# A nanobody against an Acidobacteriota acyl-CoA thioesterase

A tryptophan on one of the target's helices was the most distinctive residue of this site, lying near the edge of a β-strand. The target was an acyl-CoA thioesterase from Acidobacteriota, possibly a single domain of it, and the binder was a 122-residue nanobody. All structures and binding effects described here were predicted by computation, not measured.

Target sequence: MGIVYHGAYVSWFEVARTEYCRAAGFPYRRMEDSGLLILVTRVECVYRRPARYDDRVLVRARVTELASRGLAFAYDVLDENGRRLADGASRHVFADVKGRPARAPEEVLEVLERFRGA

Starting nanobody: QVQLVESGGGSVQPGGSLRLSCVVSGYTSSKSYTGWFRQVPGKGLEWVSGIDWRDGNTYYADSVKGRFTISQDNAKNTVYLQMNSLKPEDTAMYYCAAAVPVGGGGEIELYWGKGTQVTVSS

Residues were numbered sequentially along each chain, without an antibody numbering scheme. At the start, binder I108, L110 and W112 formed backbone hydrogen bonds with target strand residues A61, V59 and V57, respectively. Their side chains reached the helix, with binder W112 meeting the target tryptophan, W12. Every mutation was made in the nanobody, and each variant was compared with the current lead.

## CDR1 and the flanks of CDR3

Y33R, in CDR1, made the modelled interaction stronger. The tyrosine had rested against target E19 and R22. The arginine touched only R22, bringing like charges together, and binder R54 lost its hydrogen bond to the R22 backbone. These contacts did not explain the gain. Acidic E19 may have made the area tolerable for a positive charge, though no salt bridge appeared. This variant became the current lead.

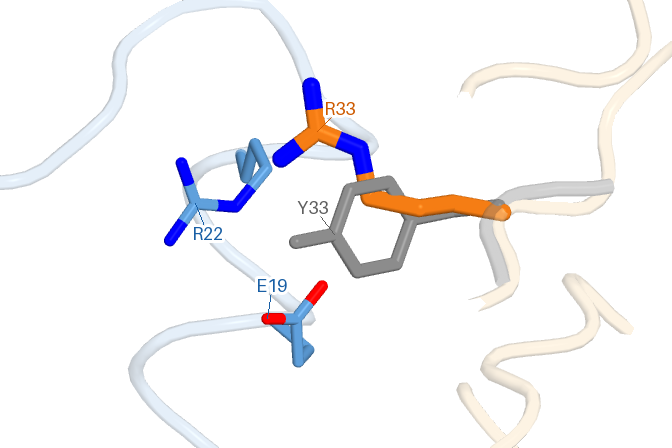
Y33R near target E19 and R22, with the old binder laid onto the new pose, the old side chain in gray, the new one in orange and target residues in blue. Each close-up shows one of several predicted models, with close polar atoms joined by dashes; the text counts only contacts that most of the models share.

With Y111L, in CDR3, the modelled interface deteriorated. Both side chains lay against L58 on the target strand. Elsewhere, binder L45 gained contact with target W12, while binder P101 lost target F115. A broad aromatic ring probably covered L58 better than leucine could, and the tyrosine was kept.

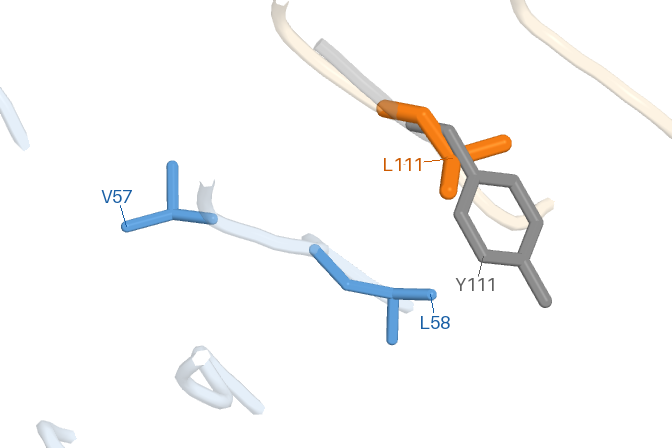
Y111L beside target V57 and L58.

P101F, earlier in CDR3, weakened the modelled interaction. Proline had touched target F115, and phenylalanine reached both F115 and A23. However, the pose shifted, separating binder I108 from target A23 and binder L110 from target A16. The added bulk, or the loss of proline's rigidity, may have unsettled the loop. The mutation was dropped.

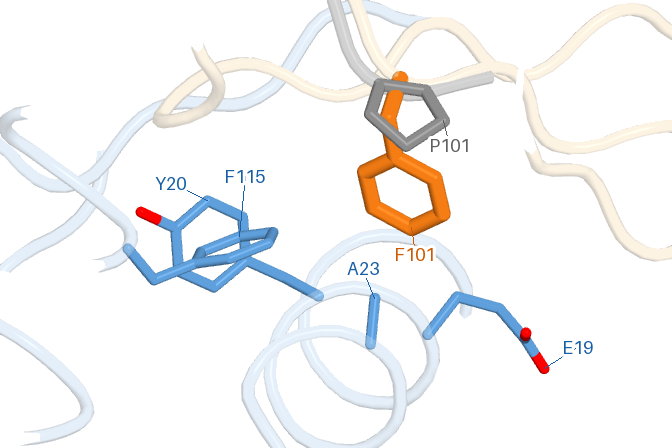
P101F with target E19, Y20, A23 and F115.

The modelled interaction was weaker with R33K. Lysine kept the positive charge and the contact with target R22, and added a hydrogen bond to that residue's backbone. Binder L45 also gained target S11 and W12. The extra contacts left the loss unexplained, but charge alone evidently did not reproduce the effect of arginine, which stayed.

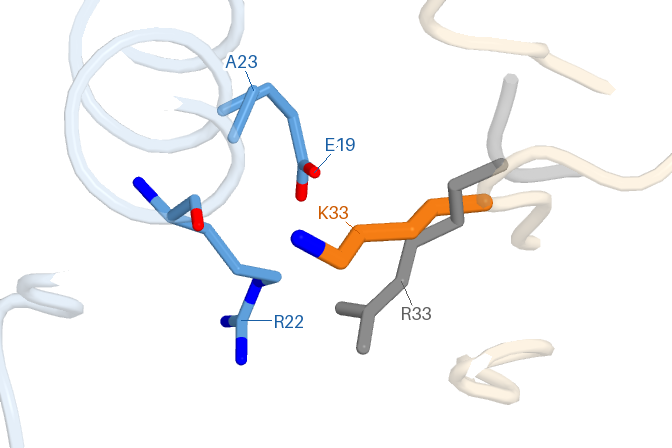
R33K near target E19, R22 and A23.

G106W, in the glycine run of CDR3, caused the modelled interface to deteriorate. Glycine had made a backbone hydrogen bond with target F115. Tryptophan instead bonded to the backbone of target R116 and lay against R116 and G117. The pose shifted, and binder L4 lost its hydrogen bond to target R56, while binder P101 and I108 lost target F115 and A23, respectively. The large ring seemed to win local contact at the expense of the wider fit, so glycine remained.

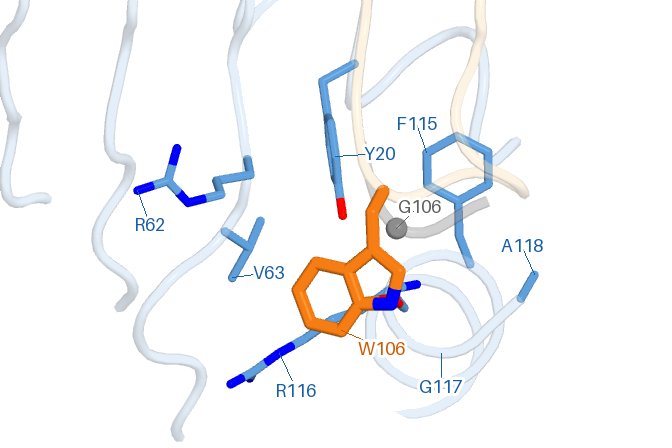
G106W among target Y20, R62, V63, F115, R116, G117 and A118.

## CDR3 along the target helices and strand

The modelled interface improved with L110I, in the strand-pairing stretch of CDR3. Leucine had touched target V15, A16 and V59. Isoleucine touched A16 and E19 while preserving the backbone hydrogen bond with V59. Binder L45 gained target S11, although binder P101 lost target F115 and binder I108 lost target A23. Isoleucine branches close to the backbone and favors extended conformations, which may have supported strand pairing without adding bulk. Y33R/L110I became the current lead.

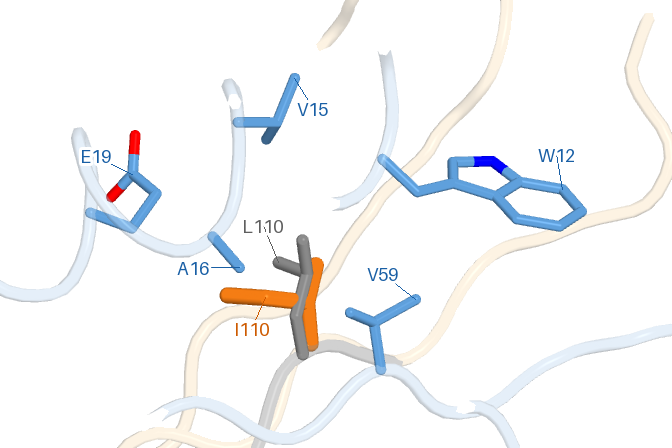
L110I with target W12, V15, A16, E19 and V59.

G105F left the modelled interaction essentially unchanged. This CDR3 glycine had only grazed target F115, R116 and A118, whereas phenylalanine settled against F115. A hydrophobic contact at this margin apparently offered little net benefit, and the mutation was not carried forward.

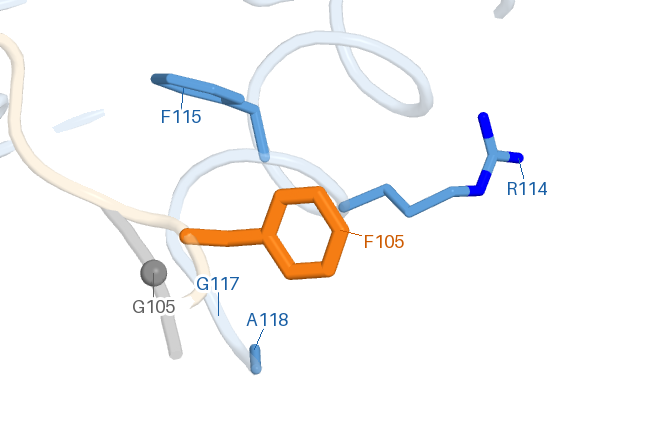
G105F near target R114, F115, G117 and A118.

I108R made the modelled interaction far weaker. Isoleucine had nestled against target E19, Y20 and A61 while its backbone bonded with A61. The arginine variant could not be placed reliably, so its contacts were uncertain. A long, charged side chain was plausibly a poor match for this space between helix and strand, even with E19 nearby. The current lead was retained.

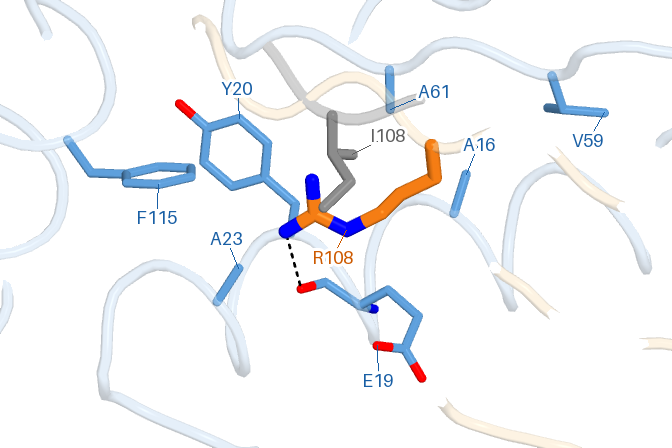
I108R with target A16, E19, Y20, A23, V59, A61 and F115.

A99L, near the start of CDR3, gave a weaker modelled interaction. Both residues touched target E19. Binder E107 gained a salt bridge with target R62, binder I108 reached target A16, and binder L45 exchanged target S11 for W12. These changes gave no clear cause, though a larger nonpolar group may have crowded the charged E19. Alanine stayed.

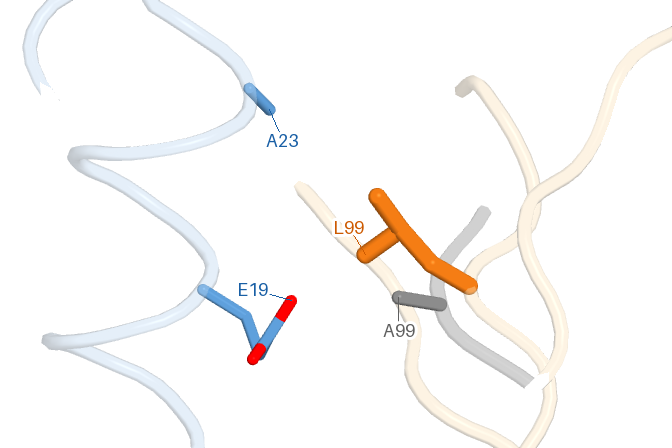
A99L beside target E19 and A23.

## The helix face and strand register

Reverting CDR1 with R33Y made the modelled interface deteriorate sharply. The tyrosine lay against target V15 instead of arginine's partner R22, and binder L4 lost its backbone hydrogen bond to target R56. With I110 present, tyrosine thus did not recover its original contacts with E19 and R22. Arginine was again preferred and was kept.

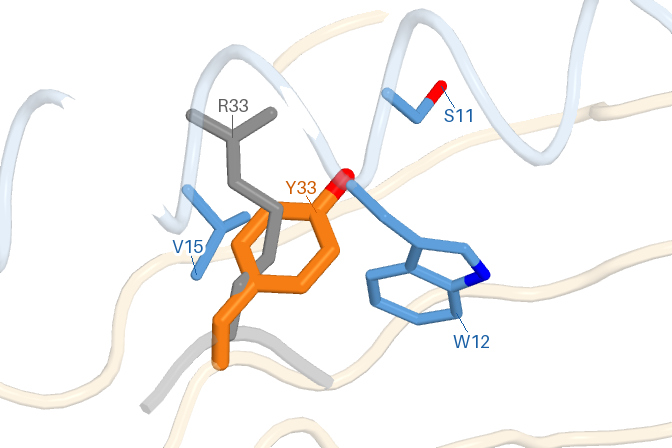
R33Y near target S11, W12 and V15, with the old binder laid onto the new pose.

The modelled interaction became much weaker with I108Y. The nanobody adopted a different pose, in which tyrosine left isoleucine's place by target E19, Y20 and A61. It touched target W12, V15, A16 and V59 and hydrogen-bonded to the W12 backbone. Its own backbone paired with V59 instead of A61, indicating a slipped strand register. Like arginine, tyrosine was probably too large for the original space, and it was rejected.

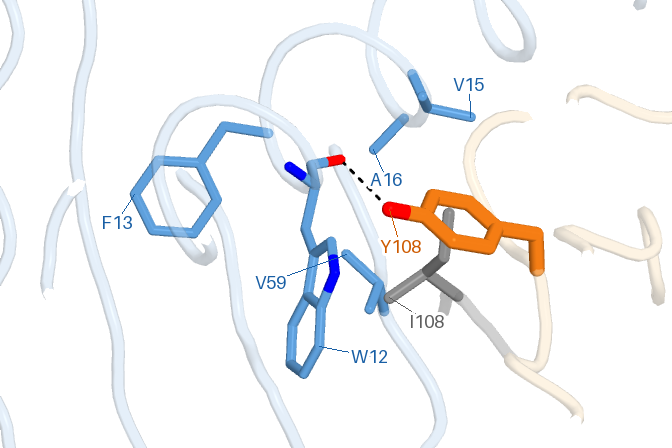
I108Y among target W12, F13, V15, A16 and V59, with the old binder laid onto the new pose.

I110R also greatly weakened the modelled interaction. In another altered pose, arginine abandoned target A16 and E19 for W12 and V57. Its backbone bond moved from V59 to V57, normally the partner of binder W112. This suggested that the original site could not accommodate a long, charged residue. Isoleucine remained.

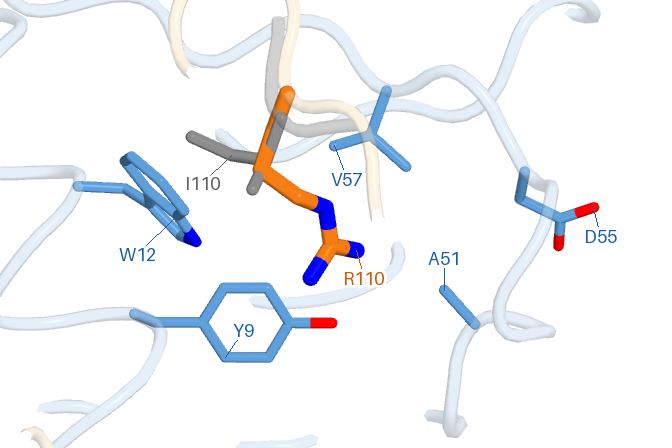
I110R with target Y9, W12, A51, D55 and V57, with the old binder laid onto the new pose.

With Y111D, the modelled interface deteriorated severely. Aspartate still touched target L58, but offered a short, charged group where an aromatic ring had been. Binder E107 also came near the like-charged target D76. Together with the milder loss for leucine, this suggested that L58 was best covered by a broad, largely nonpolar surface. Tyrosine was retained.

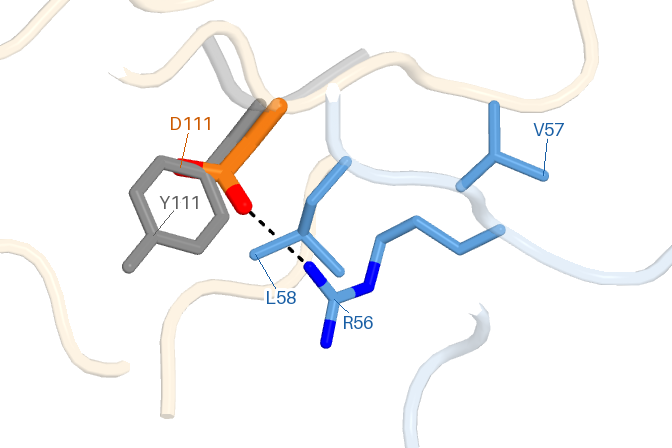
Y111D beside target R56, V57 and L58.

## The glycine run and helix contacts

G106S made no appreciable difference to the modelled interaction. The backbone hydrogen bond with target F115 disappeared, and serine only brushed target Y20, A61, R62, V63, F115 and R116. Binder E107 gained a salt bridge with target R62, which may have compensated. A small residue was tolerated where tryptophan had not been, but the current lead kept glycine.

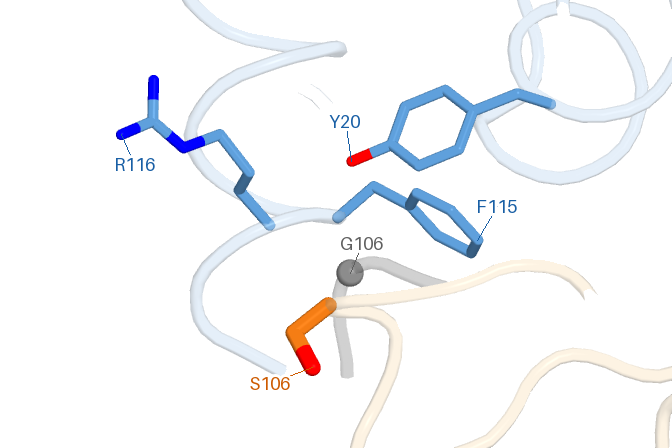
G106S near target Y20, F115 and R116.

R33E left the modelled interaction far weaker. Glutamate replaced the like-charge pairing at target R22 with a salt bridge, but placed its own negative charge near target E19. Binder I108 lost contact with E19, and binder L45 traded target S11 for W12. Repulsion from E19 may have outweighed the new bridge, and the mutation was discarded.

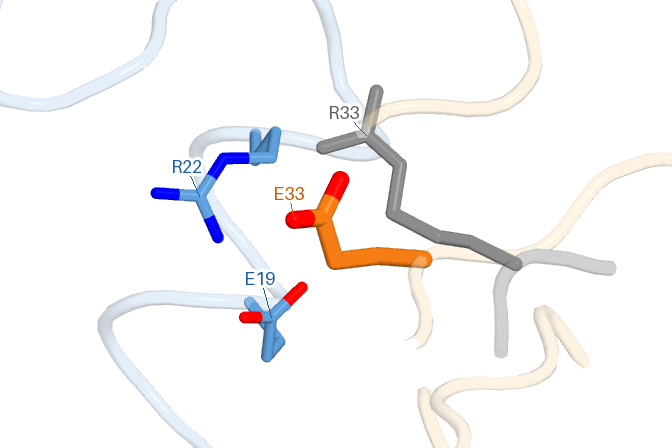
R33E with target E19 and R22.

The modelled interface deteriorated with R33I. Isoleucine removed the like-charge pairing and touched target R22 and A23. Binder W47 reached target R22, binder R54 bonded to the target A23 backbone, and binder P101 regained target F115. Meanwhile, binder L4, L45 and W112 lost their links to target R56, S11 and W12, respectively. Those framework losses may have outweighed the gains, and arginine stayed.

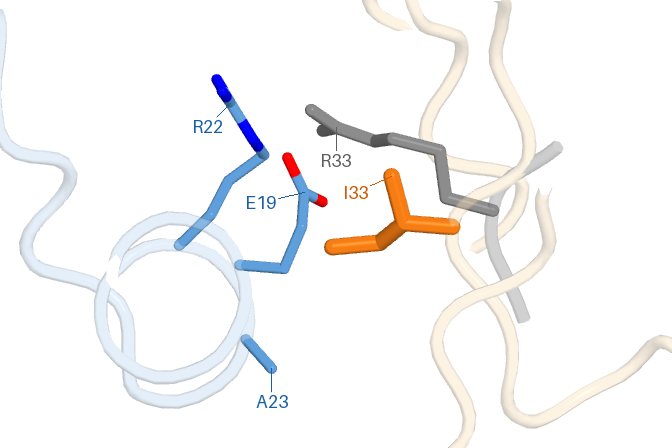
R33I near target E19, R22 and A23.

I110W produced a much weaker modelled interaction. Tryptophan kept the backbone bond with target V59 and the contacts with A16 and E19, and added V15. No lost contact accounted for the decline. Since leucine and isoleucine both fared better here than tryptophan or arginine, limited space was a plausible explanation. The mutation was not kept.

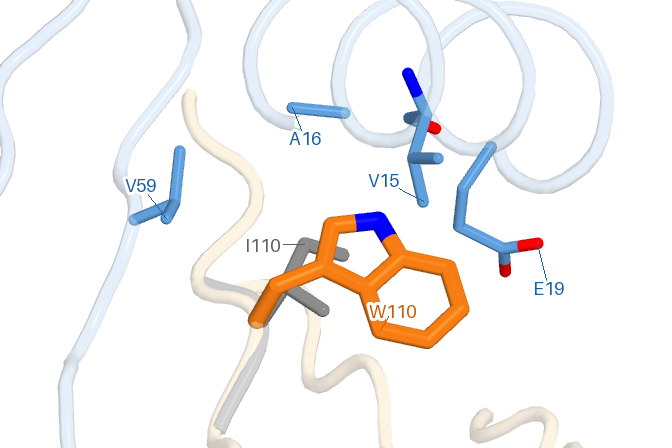
I110W with target V15, A16, E19 and V59.

G105P weakened the modelled interaction. Glycine's faint contacts with target F115, R116 and A118 gave way to no consistent contact, and the pose shifted. Because phenylalanine had been tolerated, proline's backbone restriction was a likelier cause than size. The current lead stood.

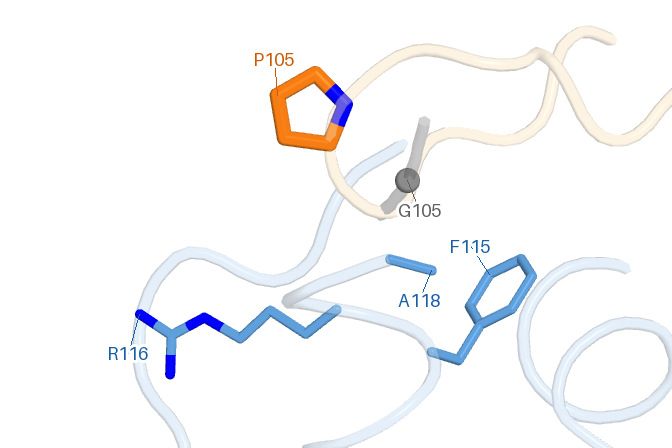
G105P near target F115, R116 and A118.

## The complex and the target's preferences

The best design was Y33R/L110I. Its modelled interaction was far stronger than that of the starting nanobody, although the predicted interface was only moderately confident.

Final nanobody: QVQLVESGGGSVQPGGSLRLSCVVSGYTSSKSRTGWFRQVPGKGLEWVSGIDWRDGNTYYADSVKGRFTISQDNAKNTVYLQMNSLKPEDTAMYYCAAAVPVGGGGEIEIYWGKGTQVTVSS

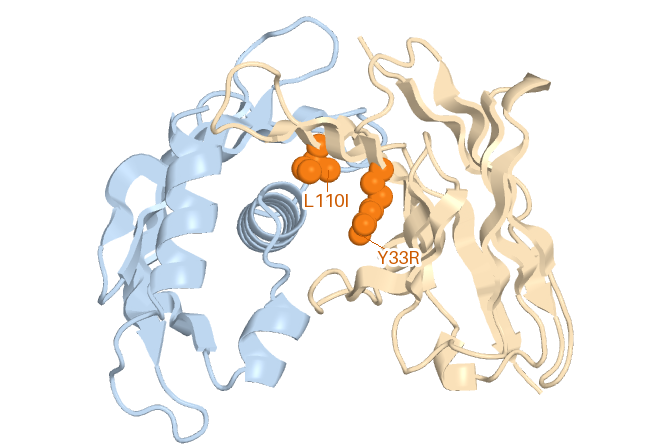
The whole final complex, with the target in pale blue, the binder in pale orange and the side chains that differ from the start as orange spheres.

The predictions favored a binder that paired with the target strand in register, with I108 opposite A61, I110 opposite V59 and W112 opposite V57. Binder positions 108 and 110 did best with compact, branched hydrophobic side chains facing the helix, and position 111 with an aromatic ring over target L58. The salt bridge from binder E109 to target R60 and the framework contacts with target S11, W12, V15, Y53 and R56 completed the interface, though these binder positions were not varied.

Near target E19 and R22, the predictions favored arginine at binder position 33, for reasons the contacts did not settle. They also favored alanine at 99, proline at 101, a small residue at 106 and an unconstrained backbone at 105. The changes to avoid were large aromatics or arginine at 108 and 110, acidic residues at 33 and 111, added bulk at 99, 101 and 106, and proline at 105.